# Fitting a nanobody to the control element Bcll

A protein surface that mixes acidic side chains with exposed nonpolar ones poses two problems at once. A binder has to cover the greasy parts while leaving the charges with water or a suitable partner. That was the challenge at a mostly helical site on the restriction-modification system control element Bcll, from Pseudomonadota.

The target sequence: MKEAQSTESIPEIRLRFAQNLRTLRRLKNISQEELAFSAGISRVYLSDVERGNRAVTIDVMGKLAVGLDVDLVVLLDKNPLQHLA

The starting binder, a 124-residue nanobody: QVQLQESGGGLVQAGGSLRLSCAASGRFVRRMNMGWFRQAPGKEREFVATVRAIRGTTVYADFVKGRFTLSRDNAKNMVYLQMNSLKPEDTAVYYCGAIGPFKDPDSAEDYDYWGQGTQVTVSS

Here is the predicted structure of the unmutated complex.
């Protein structure tokens, strides 16, 4: 919402990160509350990130990757599930 | 809120061994980093070892030199410090601490939770 001052659509990379984040979190059976705790953010903030409604910093992305126990590159990959074998 | 309780301290001869335990309880405690620090009289609290909640990675202070082994049992919410080849200079109160995953686990000032401490005394 705050980013809505711009008329631009949500950037593709933000949507990719959001989708990968939600997919990996659910696959590892981690709740939003748990991941938010591990990343030092609120559950509401995490919900916004997973919907593509928040432009996150690289530091926040890193904390989320740590919380999921994956390298950050996995969350930015077109095929994140390849990294789970 | 997190509660921490140390046990296993005592008096031991130089060259001996002790196993310290830290019982942890609280919401999301299994997702916190946990560490051991020590404090000798008149000195600041000194980093000994830490274990990451998520990855289980351990880090040791240089003075440990392989003598101590840190382990974690998430099923029991326990952290253990096996201390071997003890020296008189290891004499101190040992504290268990807990901290979130994004703060510096080697810095006592950043820790959010502490136990009461357990005394370790190594006689020569």
């Amino acid at each position: 919402m705050k980013e809505a001052q711009s008329t631009e659509s949500i950037p593709e990379i933000r949507l990719r990160f959001a989708q990968n984040l939600r997919t990996l979190r659910r696959l590892k059976n981690i709740s939003q509350e748990e991941l938010a705790f591990s990343a030092g953010i609120s559950r509401v903030y995490l919900s916004d990130v997973e919907r593509g409604n928040r432009a996150v910093t690289i530091d926040v992305m890193g904390k989320l990757a740590v919380g999921l126990d994956v390298d950050l590159v996995v969350l930015l990959d077109k095929n994140p599930l390849q990294h789970l074998a | 809120q997190v509660q921490l309780q140390e046990s296993g301290g005592g008096l031991v001869q130089a060259g001996g061994s002790l196993r310290l335990s830290c019982a942890a309880s609280g919401r999301f405690v299994r997702r916190m980093n946990m560490g051991w620090f020590r404090q000798a009289p008149g000195k600041e609290r000194e980093f000994v070892a830490t274990v990451r909640a998520i990855r289980g990675t351990t880090v040791y202070a240089d003075f440990v030199k392989g003598r101590f082994t840190l382990s974690r049992d998430n099923a029991k919410n326990m952290v253990y410090l096996q201390m071997n080849s003890l020296k008189p200079e290891d004499t101190a109160v040992y504290y268990c601490g807990a901290i979130g995953p994004f703060k510096d686990p080697d810095s006592a000032e950043d820790y959010d939770y502490w136990g009461q401490g357990t005394q370790v005394t190594v006689s020569s």

Every structure and binding outcome here was computed, not measured. Numbering runs sequentially along each chain, without an antibody scheme. A script chose the substitutions, applying each set to the binder that was then the running best. The starting nanobody could not be placed confidently on the target.

## Step 1: Arg31Gln, Pro101Ser and Phe102Pro

The binder was changed by Arg31Gln in its CDR1 loop and Pro101Ser and Phe102Pro in CDR3, and predicted binding was impaired. Neither version had a reliable pose, so contacts could not explain the difference.

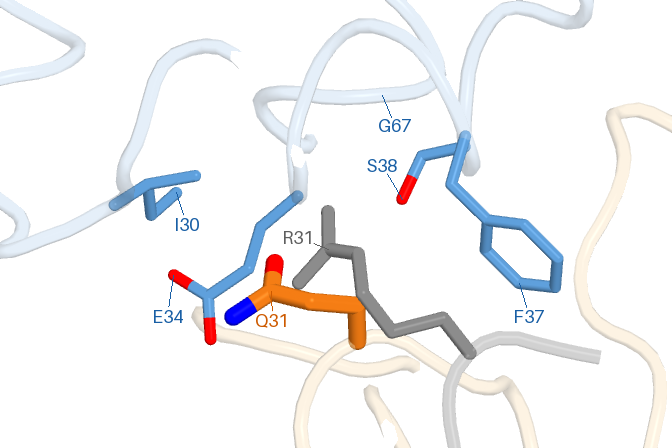
Arg31Gln near target Ile30, Glu34, Phe37, Ser38 and Gly67, with the old side chain gray, the new one orange and target residues blue. Here and below, any dashes link polar atoms that lie close in one sampled model; the discussion ignores those that don't recur across predictions.

## Step 2: Pro101Leu

The Pro101Leu variant's predicted affinity increased. The nanobody now had a credible pose, with Leu101 resting against target Ser38. Leucine offers a longer nonpolar side chain and frees the backbone from proline's ring, and either might have helped CDR3 settle. This became the running best.

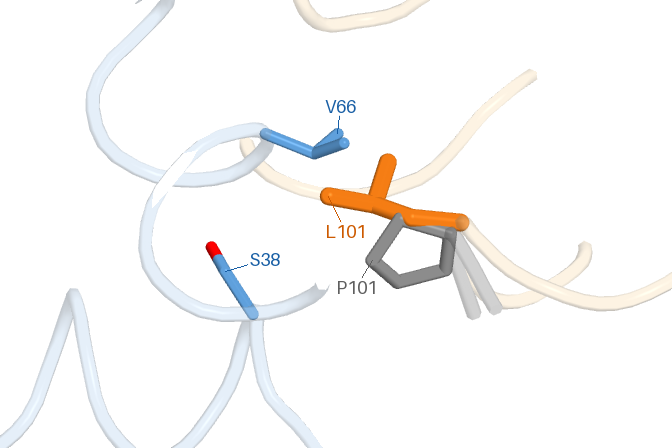
Pro101Leu beside target Ser38 and Val66.

## Step 3: Phe28Trp, Arg55Gln and Leu101Ala

With Phe28Trp, Arg55Gln and Leu101Ala, the binder was predicted to grip the target worse. In CDR1, Trp28 covered target Glu33, Glu34 and Phe37, as phenylalanine had. In CDR2, neutral Gln55 lost arginine's salt bridge to target Asp69, only grazing it and Val66. Ala101 merely brushed target Ser38 and Val66, and binder Phe102 shifted from Val66 to Gly40. Lost charge pairing and thinner packing were both plausible causes.

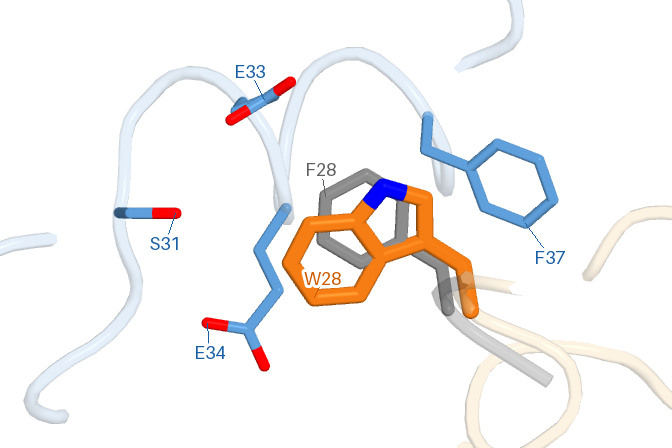
Phe28Trp beside target Ser31, Glu33, Glu34 and Phe37.

## Step 4: Phe28Tyr

In the model, Phe28Tyr performed worse than the running best. Tyrosine kept the ring's contacts with target Glu33, Glu34 and Phe37 and added a hydrogen bond to Glu33, so the contacts alone did not explain the decline. Perhaps the new bond failed to repay the cost of stripping water from its partners.

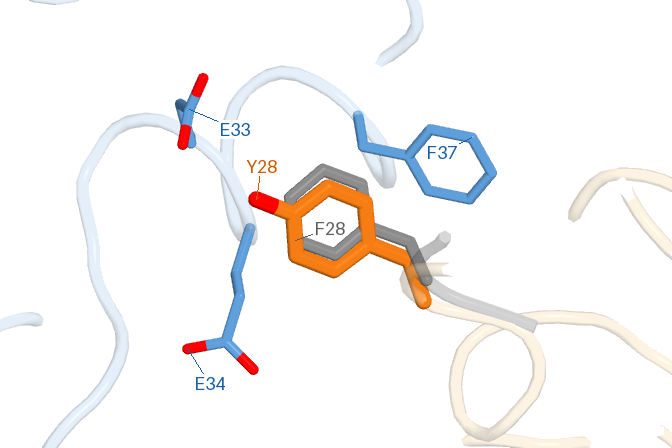
Phe28Tyr beside target Glu33, Glu34 and Phe37.

## Step 5: Arg27Leu, Phe28Arg and Arg55Lys

The variant with Arg27Leu, Phe28Arg and Arg55Lys showed far poorer predicted binding and could no longer be placed reliably. Arg27 had formed a salt bridge with target Glu33, which leucine cannot do, and the neighboring Phe28 ring was gone too. Arg55Lys at least preserved the charge that had paired with target Asp69.

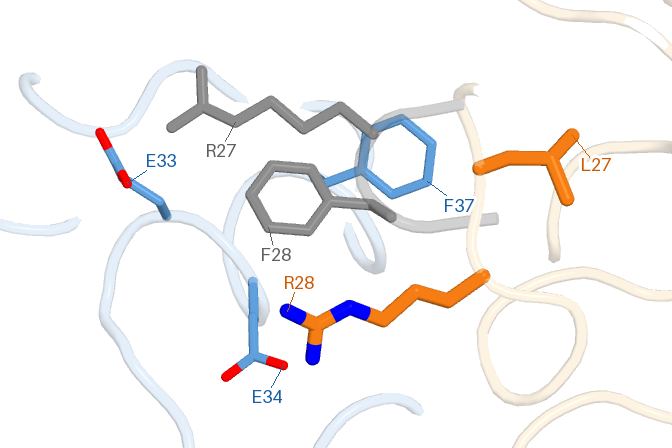
Phe28Arg and Arg27Leu, laid onto the earlier design's pose, near target Glu33, Glu34 and Phe37.

## Step 6: Arg52Gly, Arg55Lys and Asp106Arg

Arg52Gly and Arg55Lys in CDR2, together with Asp106Arg in CDR3, enhanced predicted binding. Lys55 kept the salt bridge to target Asp69, suggesting that either positive side chain could serve. Binder positions 52 and 106 had no lasting target contact before or after, leaving the gain unexplained. All three substitutions were carried forward.

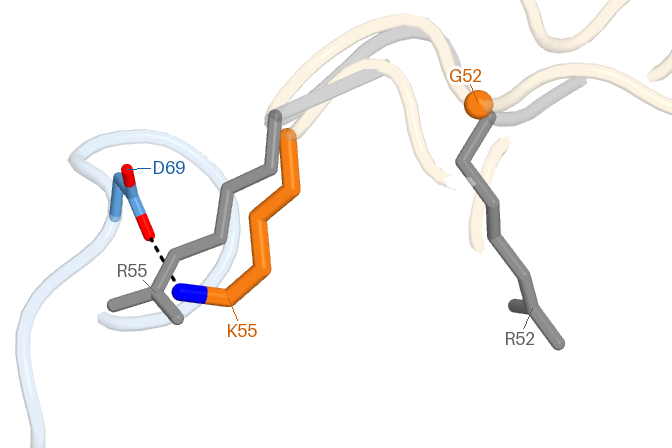
Arg55Lys and Arg52Gly, shown with target Asp69.

## Step 7: Phe102His

The Phe102His variant's computed affinity fell sharply. Phe102 had lain against target Lys63 and Val66, whereas histidine held only Lys63. Binder Arg31 also lost its packing with target Phe37, as did Leu101 with Ser38. A smaller, more polar ring probably suited the valine poorly and unsettled the nearby contacts.

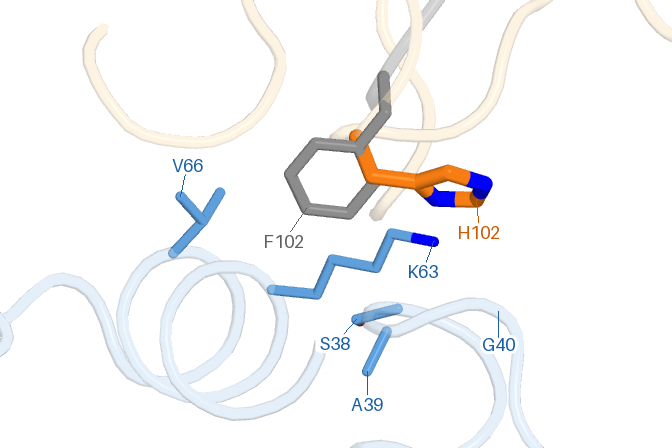
Phe102His among target Ser38, Ala39, Gly40, Lys63 and Val66.

## Step 8: Phe102Tyr

With Phe102Tyr, the modelled grip was much worse. The ring kept target Lys63 but exchanged Val66 for Ala39. Tyrosine and histidine differ in size, yet both add polarity and both lost Val66, which suggested that this spot preferred a purely hydrocarbon ring.

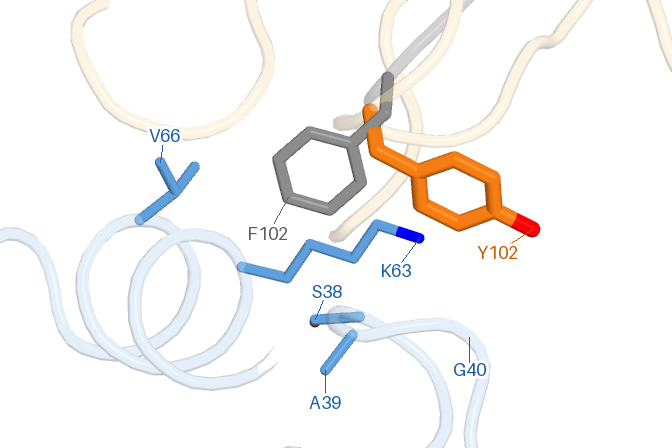
Phe102Tyr among target Ser38, Ala39, Gly40, Lys63 and Val66.

## Step 9: Arg30Ser, Gly100Arg and Ala108Pro

The combination of Arg30Ser, Gly100Arg and Ala108Pro was predicted to perform worse than the running best. Arg100 reached target Phe37, where glycine had made no steady contact, while binder positions 30 and 108 remained unengaged. Elsewhere, binder Arg31 moved from target Phe37 to Glu34, Phe102 moved from Val66 to Gly40, and Leu101 lost Ser38. The rearrangement may have outweighed the new contact.

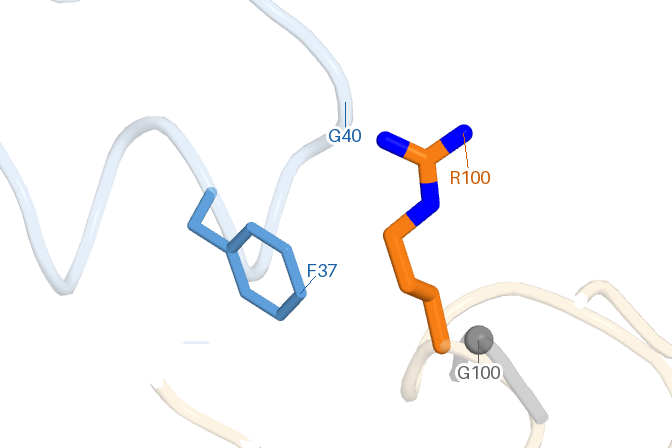
Gly100Arg beside target Phe37 and Gly40.

## Step 10: Arg27Tyr, Phe28Ile and Arg31Ile

The variant with Arg27Tyr, Phe28Ile and Arg31Ile showed far poorer computed binding, and its placement became uncertain. Arg31 had leaned on target Phe37 while hydrogen bonding to Ser38 and the Gly67 backbone, bonds that isoleucine's side chain cannot make. The Phe28 ring and Arg27's charge opposite target Glu33 disappeared too, so no single loss could be blamed.

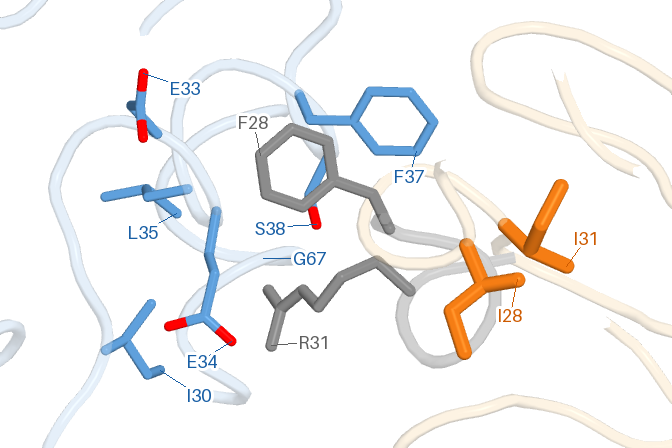
Arg31Ile and Phe28Ile, laid onto the earlier design's pose, near target Glu33, Glu34, Phe37, Ser38 and Gly67.

## Step 11: Gly100Arg, Ser107Asp and Asp112Ala

CDR3 was changed by Gly100Arg, Ser107Asp and Asp112Ala, and predicted binding improved. Unlike glycine, Arg100 both lay against target Phe37 and hydrogen bonded to its backbone. Binder positions 107 and 112 made no steady contact either way. Arginine's long chain and polar tip looked well matched here, but it had also appeared in the weaker step 9 variant, so it could not take sole credit. The trio entered the running best.

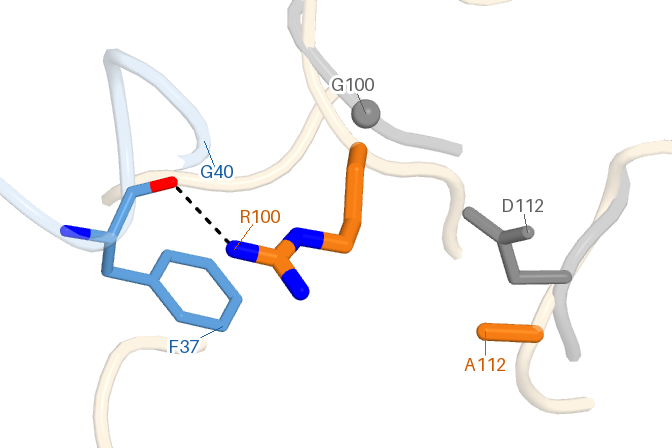
Gly100Arg and Asp112Ala, shown with target Phe37 and Gly40.

## Step 12: Phe28Tyr, Arg31Lys and Arg100Ser

With Phe28Tyr, Arg31Lys and Arg100Ser, predicted affinity dropped steeply, and no dependable pose remained. All three original residues had touched target Phe37. Lysine keeps the charge but lacks arginine's flat, branched hydrogen-bonding tip, and serine is much shorter. Phe28Tyr had already been unfavorable alone, but each substitution's share here was unknown.

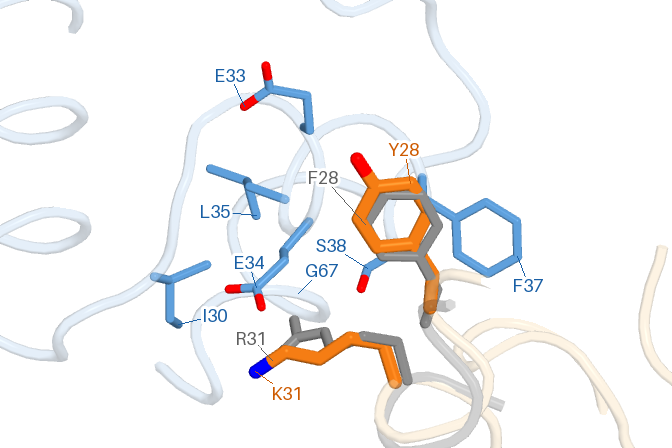
Arg31Lys and Phe28Tyr near target Glu33, Glu34, Phe37, Ser38 and Gly67.

## Step 13: Asp110Glu

With Asp110Glu, the binder was predicted to grip about the same. This CDR3 substitution lengthened the side chain without changing its charge, and neither form engaged the target steadily. It was not kept.

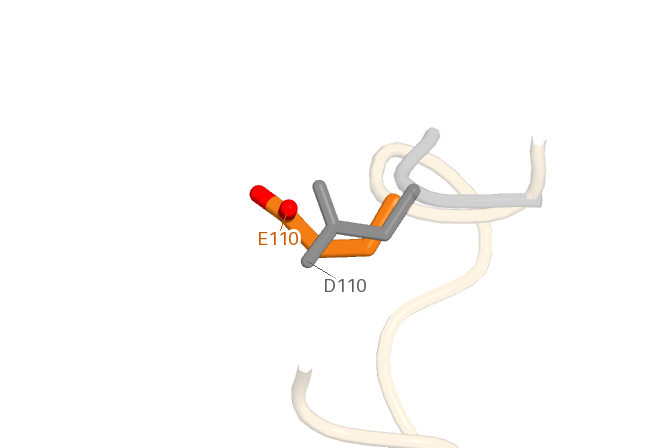
Asp110Glu, with no target residue close enough to draw.

## Step 14: Arg27Ser, Ile54Leu and Phe102Tyr

In the model, the variant with Arg27Ser, Ile54Leu and Phe102Tyr performed far worse than the running best. Ser27 gave up the salt bridge to target Glu33 and only skimmed Phe37. Leu54 sat against target Asp69, as isoleucine had. Tyr102 touched target Ser38, Ala39, Gly40 and Lys63 but again missed Val66, and binder Leu101 lost Ser38. Given step 8, tyrosine probably contributed to the decline despite having more neighbors.

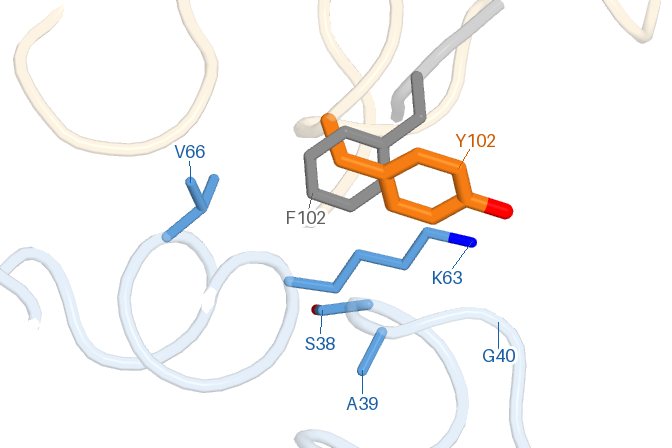
Phe102Tyr among target Ser38, Ala39, Gly40, Lys63 and Val66.

## Step 15: Phe28Ala, Arg31Gly and Arg100Ile

The variant with Phe28Ala, Arg31Gly and Arg100Ile showed much poorer predicted binding and could not be positioned with confidence. Three large side chains around target Phe37 had shrunk, and both arginines' hydrogen-bonding tips were gone. Too little may have remained to hold that ring.

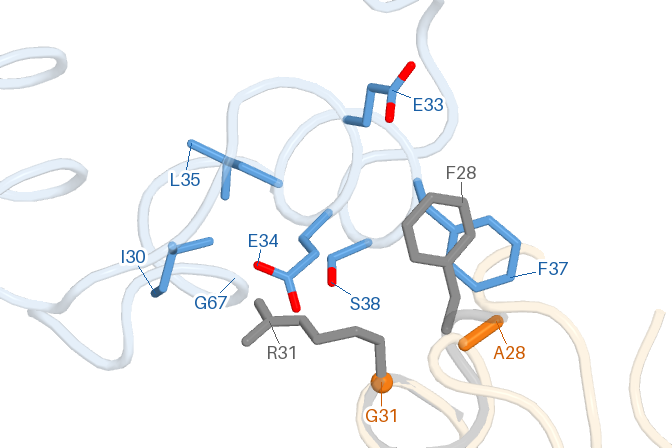
Arg31Gly and Phe28Ala, laid onto the earlier design's pose, near target Glu33, Glu34, Phe37, Ser38 and Gly67.

## Step 16: Arg30Ser

CDR1 was changed by Arg30Ser, with no net effect on predicted binding. Neither residue held a steady target contact, which hinted that this substitution had not driven the decline in step 9. It was not kept.

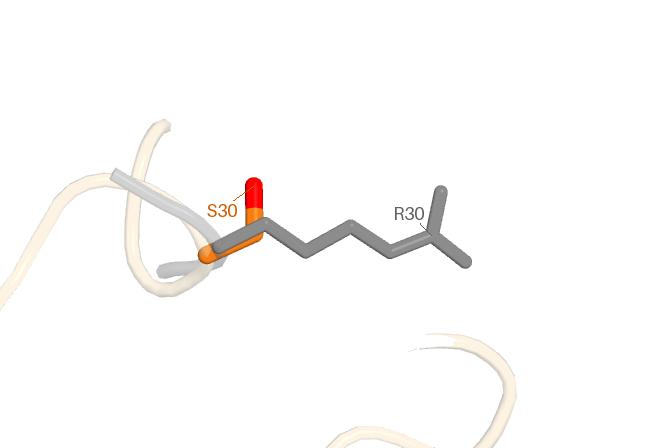
Arg30Ser, with no target residue near enough to show.

## What this target wants from a binder

The best design overall came from step 11 and carried Arg52Gly, Arg55Lys, Gly100Arg, Pro101Leu, Asp106Arg, Ser107Asp and Asp112Ala. Its predicted binding was far better than the starting nanobody's, although the modelled interface was only moderately confident.

Its sequence: QVQLQESGGGLVQAGGSLRLSCAASGRFVRRMNMGWFRQAPGKEREFVATVGAIKGTTVYADFVKGRFTLSRDNAKNMVYLQMNSLKPEDTAVYYCGAIRLFKDPRDAEDYAYWGQGTQVTVSS

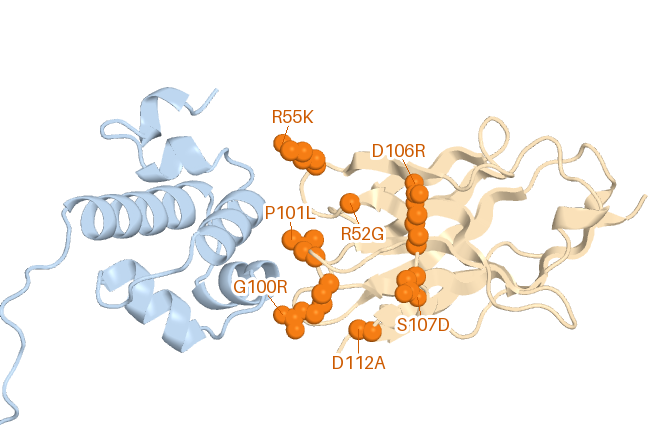
The whole final complex, with the target pale blue, the binder pale orange and the side chains that differ from the start as orange spheres.

The predictions favored surrounding target Phe37 with large side chains: binder Phe28, Arg31, Met32 and Arg100. The two arginines also supplied hydrogen bonds, Arg31 to target Ser38 and the Gly67 backbone, and Arg100 to the Phe37 backbone. Positive charges met the target's acids, with binder Arg27 at Glu33 and lysine or arginine at binder position 55 facing Asp69, which binder Ile54 also touched. Support for these choices came from contacts and combined substitutions, and Met32 was never varied.

The clearest evidence concerned nonpolar side chains. The predictions favored leucine over proline at binder position 101, against target Ser38, and phenylalanine at both 28 and 102, the latter against target Lys63 and Val66. They argued against tyrosine at 28, tyrosine or histidine at 102, and replacing several of the CDR1 contact residues at once. An extra hydrogen bond or neighbor was not enough when it came from making one of those rings more polar.